User: What surface of YscB, a chaperone from Yersinia pestis, does this antibody Fv cover?

Target: MQNLLKNLAASLGRKPFVADKQGVYRLTIDKHLVMLAPHGSELVLRTPIDAPMLREGNNVNVTLLRSLMQQALAWAKRYPQTLVLDDCGQLVLEARLRLQELDTHGLQEVINKQLALLEHLIPQLTPFSVASRVGWN

Starting design: VH: QVQLVQSGAEVKKPGASVKVSCKAFGYDFFDHYIHWVRQAPGQGLEWVGWIRLASGRTNYAQKFQGRVTMTRDTSISTAYMELSRLRSDDTAVYYCARGSIIQPYNNIWGQGTMVTVSS VL: DIQMTQSPSSVSASVGDRVTIACRASESVRRKLNWYQQRPGKAPQLLIYAASYLESGVPSRFSGSGSGTDFTLTINSLQPEDFATYYCQQTFSDPTTFGGGTKLEIK

Co-folded model of the target and the binder:
Amino acid sequence: MQNLLKNLAASLGRKPFVADKQGVYRLTIDKHLVMLAPHGSELVLRTPIDAPMLREGNNVNVTLLRSLMQQALAWAKRYPQTLVLDDCGQLVLEARLRLQELDTHGLQEVINKQLALLEHLIPQLTPFSVASRVGWN
Amino acid sequence: QVQLVQSGAEVKKPGASVKVSCKAFGYDFFDHYIHWVRQAPGQGLEWVGWIRLASGRTNYAQKFQGRVTMTRDTSISTAYMELSRLRSDDTAVYYCARGSIIQPYNNIWGQGTMVTVSS
Amino acid sequence: DIQMTQSPSSVSASVGDRVTIACRASESVRRKLNWYQQRPGKAPQLLIYAASYLESGVPSRFSGSGSGTDFTLTINSLQPEDFATYYCQQTFSDPTTFGGGTKLEIK
């Protein structure tokens, strides 16, 4: 894992990433946070998403949540990411990867998919935004 | 076989518009950028702008603001660049090039589209 | 905008020579500096990214170095296919910018 992240940082022209006391690496790329942590034989990627419209508990919020669930199903064929809620009810974009099958190229690819999905999702989660639909469904 | 294939050469008169297409093969189109870079005869590379394919968000070089529009159709893996109010100094080869959000270098280039603007 | 200055604008060299091409940024781009090769009539091809990393399939006679504002591309033991124009590109900030190019010609 350390060599994987060392190689990633170097290939991005960045200083080596440093884990916190819990072993979590926090990467900021294109203004998006990607948290990476080992969990057993897996590497887990997480990005918390600020979605205040989902916390209001009205019919508009329910419609948006249903749309997000439908979108997550549609992308599951090509993207390892899922949408989850954490213990505090915060929306999180998450991917779980098998460490022994992962090289630097594969990690870059999954992080790039994380960033692309965030680029797609965040405009749908701001007030008064008109979301563009992606043609994968 | 990852590649970008562009539409054919165009001859236009001053004041006209041109729309160049760039079709992607062999990779997930959605999760990348397409950059547009032009090269006038005998000159260097000039960045025109990029389009993020996941959102449709664009960023144009200041020189082209108000004259360029970049779009995409993810269902056919195709990006477009339209340049309006053409002048003779817009004569160039126009390239599309792939980048990713995490690695913004351009590792796959289209073959180029010659656009000639003459009266 | 970050301006990229390449020197020299052209170089004449022989097969087997060692050639060094310089690229200078108007402000620090850290290591976010790429090198491209363009043969006549062809699209550019990526050689080096992050100042010193070779793209897959690029011969080891190519190397890059530098950080901050000053960068070099070095070609060891020049081959006939290396006669081309070389461009640097910064990707540290938008707008991304290219150097003016260095034409490498056969002596």

Expert: It covers the helix from Gln108 to His120, the neighboring Ile29 and Asp30, and a patch from Ala10 to Gly13. All structures and binding changes here are computed, not measured. Numbering is sequential along each chain, and residues without a heavy-chain or light-chain label are YscB's. Each mutant is built on and compared with the template, the best design so far.

User: What about leucine in place of heavy-chain Ile102, with asparagine in place of light-chain Tyr49?

Expert: The isoleucine nestles among Leu12, Ile29, Gln108, Ile111 and Asn112; the tyrosine rests on Ser11. The modelled interaction gets slightly weaker. Leucine trades Asn112 packing for Leu115, and asparagine hydrogen-bonds to Ser11's backbone. Either may fit less snugly.

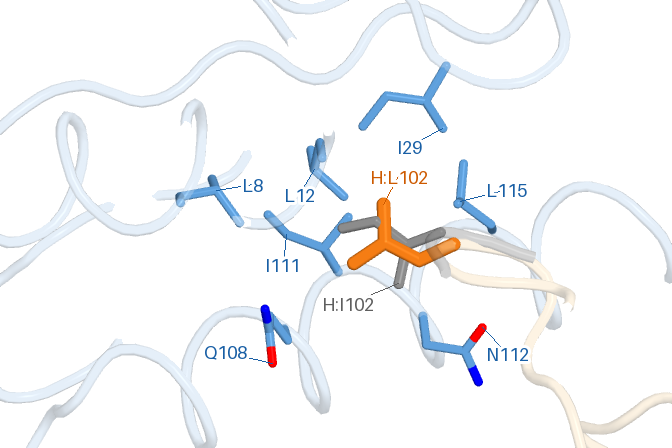
Leucine in place of heavy-chain Ile102 near Leu12 and Ile111, with the old side chain gray, the new orange and target residues blue. These views use one predicted model apiece and draw its polar contacts as dashes; the text goes by what most predictions agree on, which may be fewer bonds.

User: And serine in place of light-chain Arg30?

Expert: The arginine only grazes Arg14. The modelled interaction is essentially unchanged. Serine just brushes Gly13, suggesting a peripheral position.

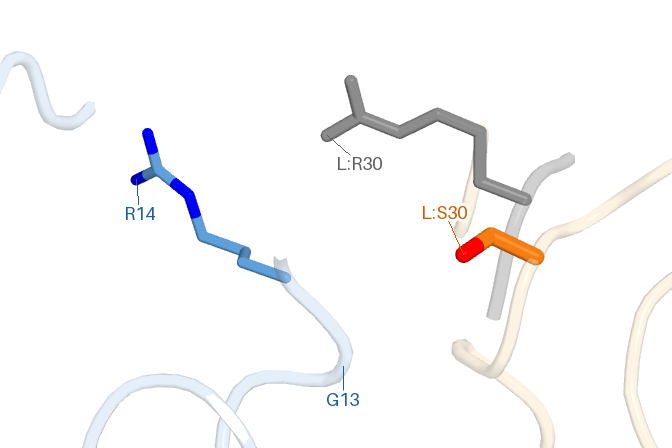
Serine in place of light-chain Arg30, near Gly13 and Arg14.

User: Leucine in place of heavy-chain Ser100?

Expert: This CDR-H3 serine scarcely reaches Asn112. The modelled interaction gets stronger, and this mutant becomes the template. Leucine lies against Asn112, and that added packing may outweigh the loss of heavy-chain Asp28's salt bridge to Lys113.

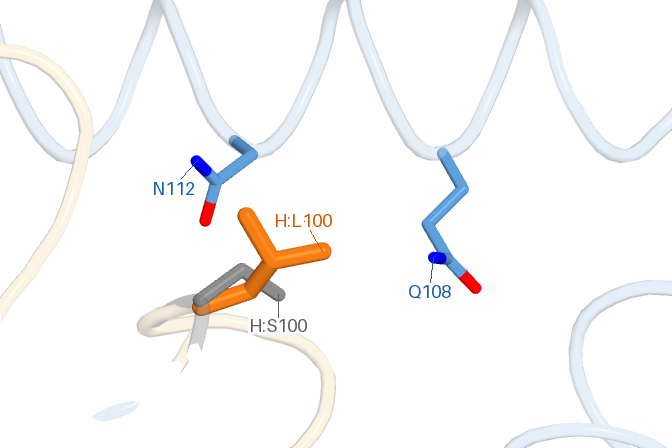
Leucine in place of heavy-chain Ser100, near Gln108 and Asn112.

User: Isoleucine in place of heavy-chain Arg52, with arginine in place of heavy-chain Gln103?

Expert: The old arginine forms salt bridges with Asp30 and Glu119; the glutamine touches Leu12 and Ser11's backbone. The pair strengthens the modelled interaction and joins the template. Isoleucine packs against Glu119, while the new arginine adds hydrogen bonds to Ser11 and Gln108. The lost bridges may be dispensable because heavy-chain Arg57 now pairs with both acids.

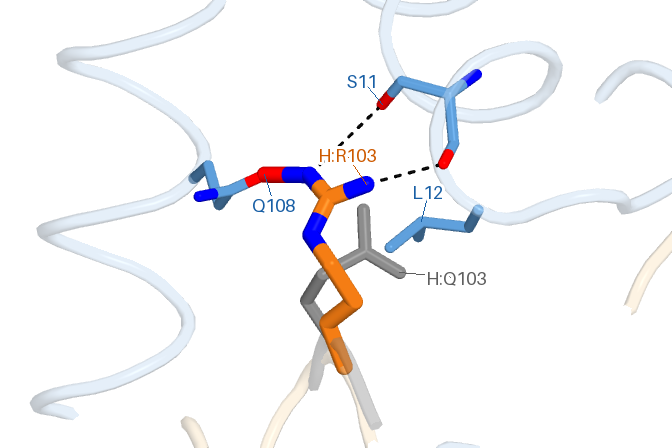
Arginine in place of heavy-chain Gln103, near Ser11, Leu12 and Gln108.

User: What does threonine in place of heavy-chain Asp28 do?

Expert: In this template, the aspartate pairs with Arg78. The modelled interaction holds steady. Threonine merely skims Tyr79, so that salt bridge seems to contribute little.

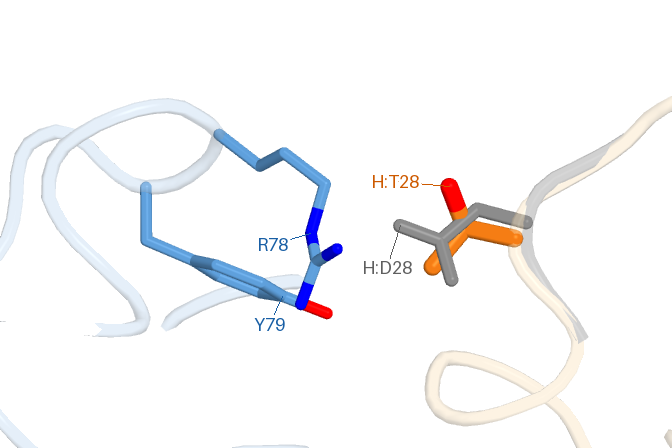
Threonine in place of heavy-chain Asp28, near Arg78 and Tyr79.

User: Glycine in place of heavy-chain Asp31, and lysine in place of heavy-chain Arg57?

Expert: The aspartate's backbone hydrogen-bonds to Asn112, and the arginine bridges Asp30 and Glu119. The modelled interaction gets weaker. Glycine keeps the backbone bond; lysine keeps Glu119 and reaches Val130 through Ser132, but loses Asp30. Its single amine may span two acids less well than arginine's broad guanidinium, though glycine's flexibility could also matter.

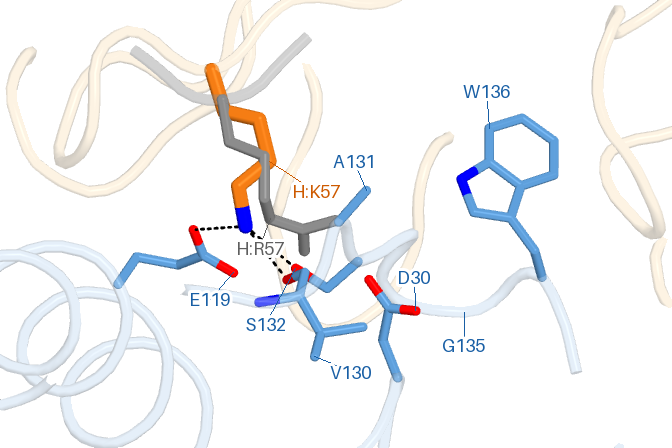
Lysine in place of heavy-chain Arg57, near Asp30, Glu119 and Ser132.

User: Glutamate in place of heavy-chain Ile101, with leucine in place of light-chain Arg31?

Expert: The isoleucine sits on Leu115 and Ala116, the arginine on Gly13. Here the modelled interaction gets far weaker. No reliable arrangement emerges, so the new contacts are unknown. Burying a charge against nonpolar residues is a plausible cause, but neither mutation is tested alone.

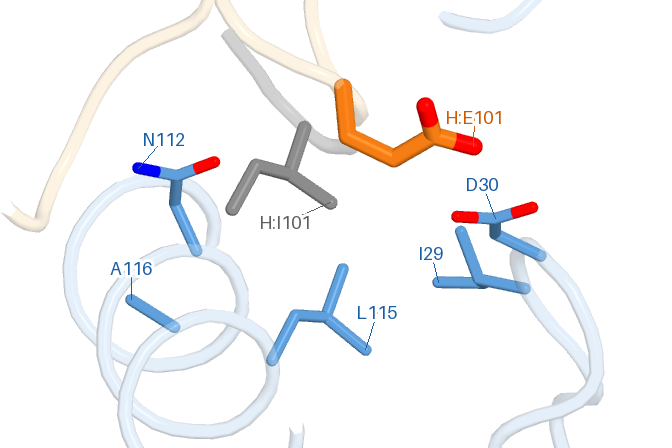
Glutamate in place of heavy-chain Ile101, near Asp30, Leu115 and Ala116.

User: How about glutamate in place of heavy-chain Phe30, plus threonine in place of light-chain Tyr53?

Expert: The phenylalanine lies against Tyr79, Ala116 and His120; the tyrosine covers Ala10 and Ser11. The result is a far weaker modelled interaction. Glutamate hardly reaches Tyr79 and Ala116, and threonine makes no lasting contact. Losing aromatic packing on two patches probably explains it.

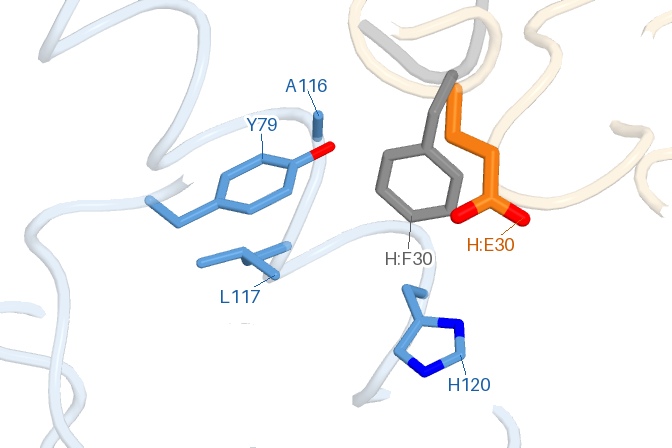
Glutamate in place of heavy-chain Phe30, near Tyr79, Ala116 and His120.

User: Serine in place of heavy-chain Thr58, and histidine in place of heavy-chain Arg103?

Expert: The threonine has no regular partner; the arginine engages Ser11, Leu12 and Gln108. The modelled interaction stays about the same. Serine remains unengaged, while histidine keeps the Leu12 packing and the bond to Ser11's backbone, which may suffice.

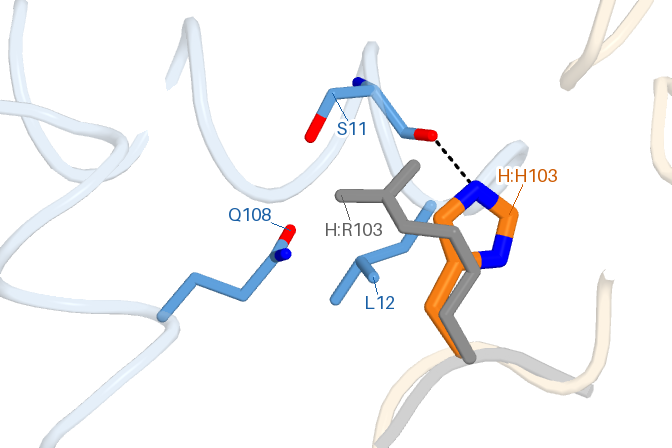
Histidine in place of heavy-chain Arg103, near Ser11, Leu12 and Gln108.

User: Glutamine in place of heavy-chain Ile52, with asparagine in place of heavy-chain Arg57?

Expert: The isoleucine leans on Glu119, and the arginine pairs with it and Asp30. The modelled interaction weakens sharply. Glutamine still touches Glu119, but asparagine meets Ala131 instead, and heavy-chain Ser55 loses its Glu119 hydrogen bond. Leaving both acids without their positive partner is probably costly.

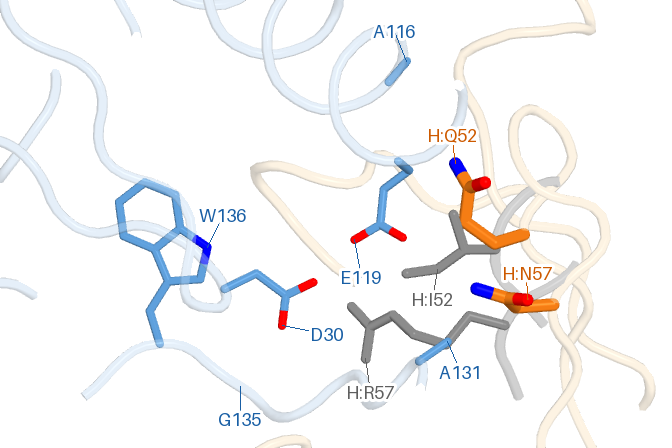
Asparagine in place of heavy-chain Arg57 and glutamine in place of heavy-chain Ile52, near Asp30 and Glu119.

User: And arginine in place of heavy-chain Ser55?

Expert: The serine hydrogen-bonds to Glu119. The modelled interaction gets weaker, although arginine forms a salt bridge there and reaches Pro123 and Ser129. Contacts with Arg78, Ser11 and Gly13 are lost elsewhere, so its bulk may shift the binder.

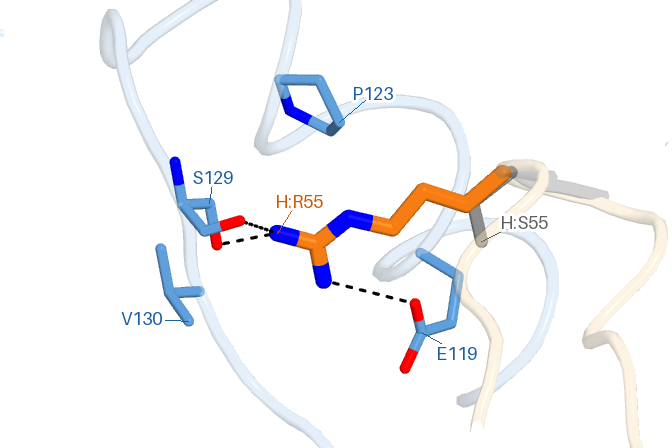
Arginine in place of heavy-chain Ser55, near Glu119, Pro123 and Ser129.

User: Glycine in place of both heavy-chain Ala54 and heavy-chain Arg103?

Expert: The alanine touches Ala116; the arginine meets Ser11, Leu12 and Gln108. This mutant's modelled interaction is far weaker, with a placement too uncertain to read. Two glycines may remove packing and loosen both loops.

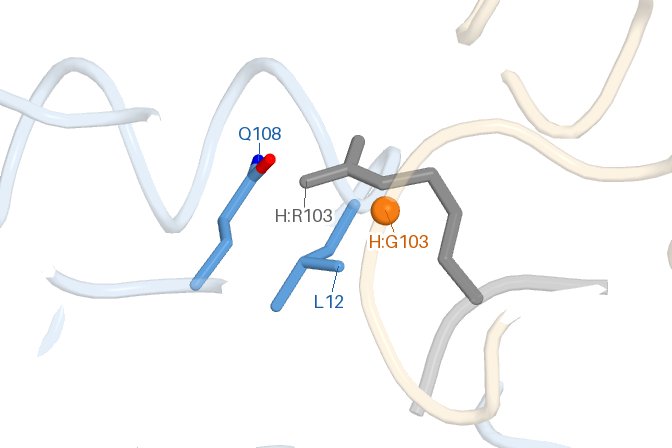
Glycine in place of heavy-chain Arg103, near Leu12 and Gln108, with the old binder laid onto the new pose.

User: Tyrosine in place of heavy-chain Asp31?

Expert: The aspartate bonds to Asn112 through its backbone. The modelled interaction gets weaker. Tyrosine keeps that bond, adds one to Glu109, and packs against Tyr79, Asn112 and Lys113, so the contacts don't explain the decline. Removing a negative charge near Lys113 might.

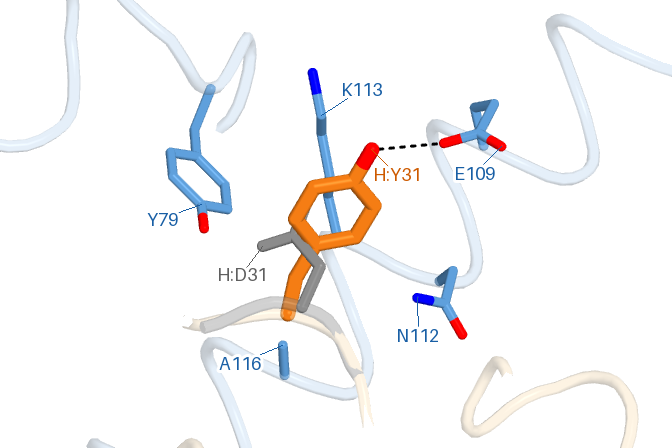
Tyrosine in place of heavy-chain Asp31, near Tyr79, Glu109 and Lys113.

User: Threonine in place of heavy-chain Arg103, with serine in place of light-chain Tyr53?

Expert: Both old residues touch Ser11, the arginine also reaching Leu12 and Gln108, the tyrosine Ala10. A weaker modelled interaction follows. Threonine contacts only Gln108, and serine just skirts Ala10 and Ser11. They may be too short to cover this helix.

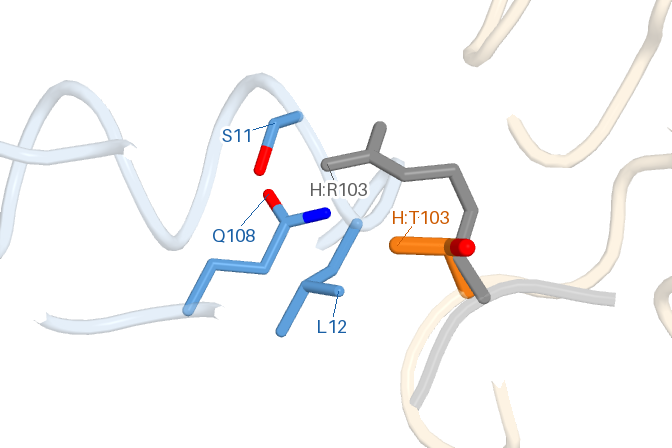
Threonine in place of heavy-chain Arg103, near Ser11, Leu12 and Gln108.

User: Lysine in place of heavy-chain Ile52, and tyrosine in place of light-chain Lys32?

Expert: The isoleucine contacts Glu119; the old lysine rests on Gly13 near Arg14. Together the mutations weaken the modelled interaction. Tyrosine bonds to Asn137, while the new lysine bridges Asp30 and Glu119 but approaches Arg133, and heavy-chain Arg57 loses Asp30. Crowded positive charges may be responsible.

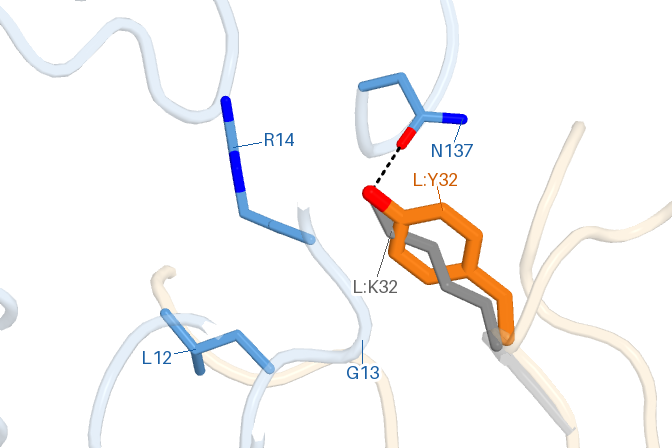
Tyrosine in place of light-chain Lys32, near Gly13, Arg14 and Asn137.

User: What about serine in place of heavy-chain Leu100 and glutamine in place of heavy-chain Arg103, restoring both starting residues?

Expert: The leucine covers Asn112; the arginine contacts Ser11, Leu12 and Gln108. The modelled interaction hardly changes. Serine only brushes Asn112, while glutamine retains Leu12 and Ser11's backbone. This mutant differs from the start only by heavy-chain Ile52, suggesting that this isoleucine alone can sustain the predicted gain so far.

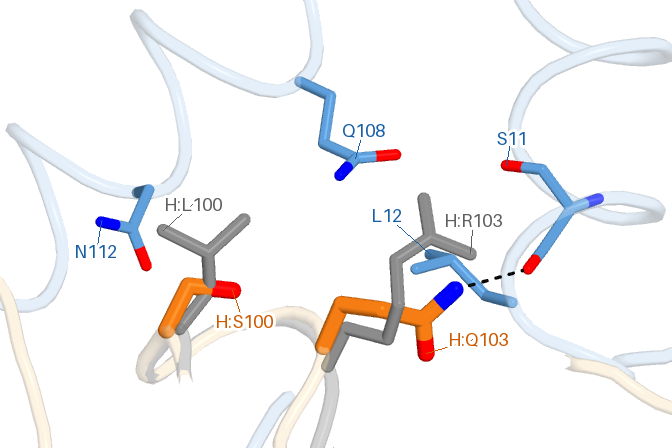
Glutamine in place of heavy-chain Arg103 and serine in place of heavy-chain Leu100, near Ser11 and Asn112.

User: Glutamate in place of heavy-chain Asp31, with glutamine in place of light-chain Lys32?

Expert: The aspartate offers only its backbone bond to Asn112; the lysine touches Gly13, close to the likewise positive Arg14. The modelled interaction gets slightly stronger, and both mutations enter the template. The longer glutamate adds a Lys113 salt bridge and a Tyr79 hydrogen bond, while glutamine keeps Gly13 without the repulsion. Either could help.

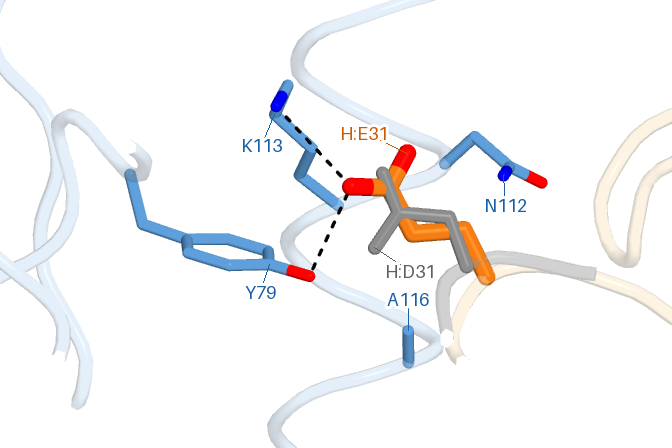
Glutamate in place of heavy-chain Asp31, near Tyr79, Asn112 and Lys113.

User: Histidine in place of light-chain Tyr53, plus arginine in place of light-chain Asp94?

Expert: The tyrosine lies over Ala10 and Ser11; the aspartate has no consistent contact. The modelled interaction weakens slightly. Histidine preserves that packing, but arginine lands near Lys31, so charge repulsion may contribute.

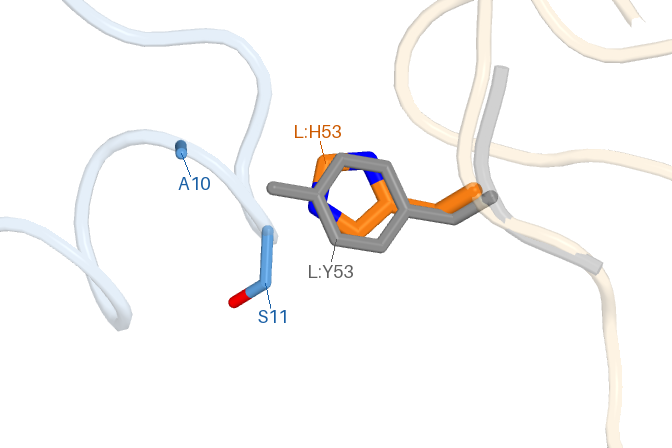
Histidine in place of light-chain Tyr53, near Ala10 and Ser11.

User: Which design comes out best overall?

Expert: The one carrying heavy-chain Glu31, Ile52, Leu100 and Arg103, with light-chain Gln32. Its modelled interaction is far stronger than the starting design's, and its interface is confidently predicted.

Final design: VH: QVQLVQSGAEVKKPGASVKVSCKAFGYDFFEHYIHWVRQAPGQGLEWVGWIILASGRTNYAQKFQGRVTMTRDTSISTAYMELSRLRSDDTAVYYCARGLIIRPYNNIWGQGTMVTVSS VL: DIQMTQSPSSVSASVGDRVTIACRASESVRRQLNWYQQRPGKAPQLLIYAASYLESGVPSRFSGSGSGTDFTLTINSLQPEDFATYYCQQTFSDPTTFGGGTKLEIK

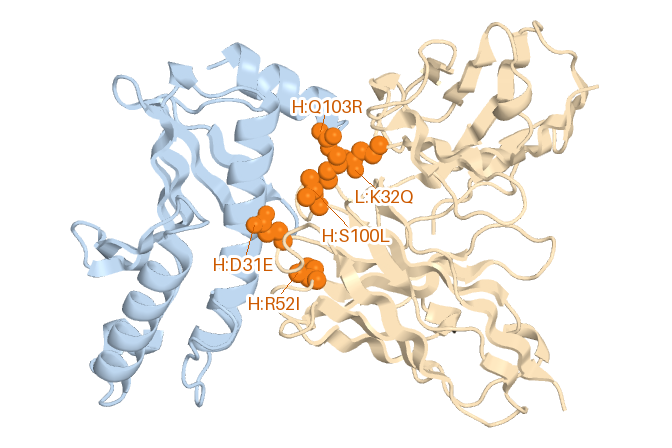
The final complex, with YscB pale blue, the binder pale orange and side chains that differ from the start as orange spheres.

User: What does this target want from a binder?

Expert: The predictions favor a hydrophobic center, with heavy-chain Ile101 and Ile102 covering Leu12, Ile29, Ile111, Leu115 and Ala116 while their backbones bond to Asn112. They favor flanking aromatics at heavy-chain 30 and light-chain 53, and arginine, glutamine or histidine at heavy-chain 103 to reach Ser11 and Leu12.

Around Asp30 and Glu119, they favor heavy-chain Arg57, supported by nonpolar heavy-chain Ile52 and small heavy-chain Ser55. An acid at heavy-chain 31 appears to suit Lys113.

They disfavor charge in the hydrophobic center, bulk at heavy-chain 55, glycines in the contact loops, and extra positive charge near Lys31. Much of this rests on paired mutations, so individual contributions remain inferences.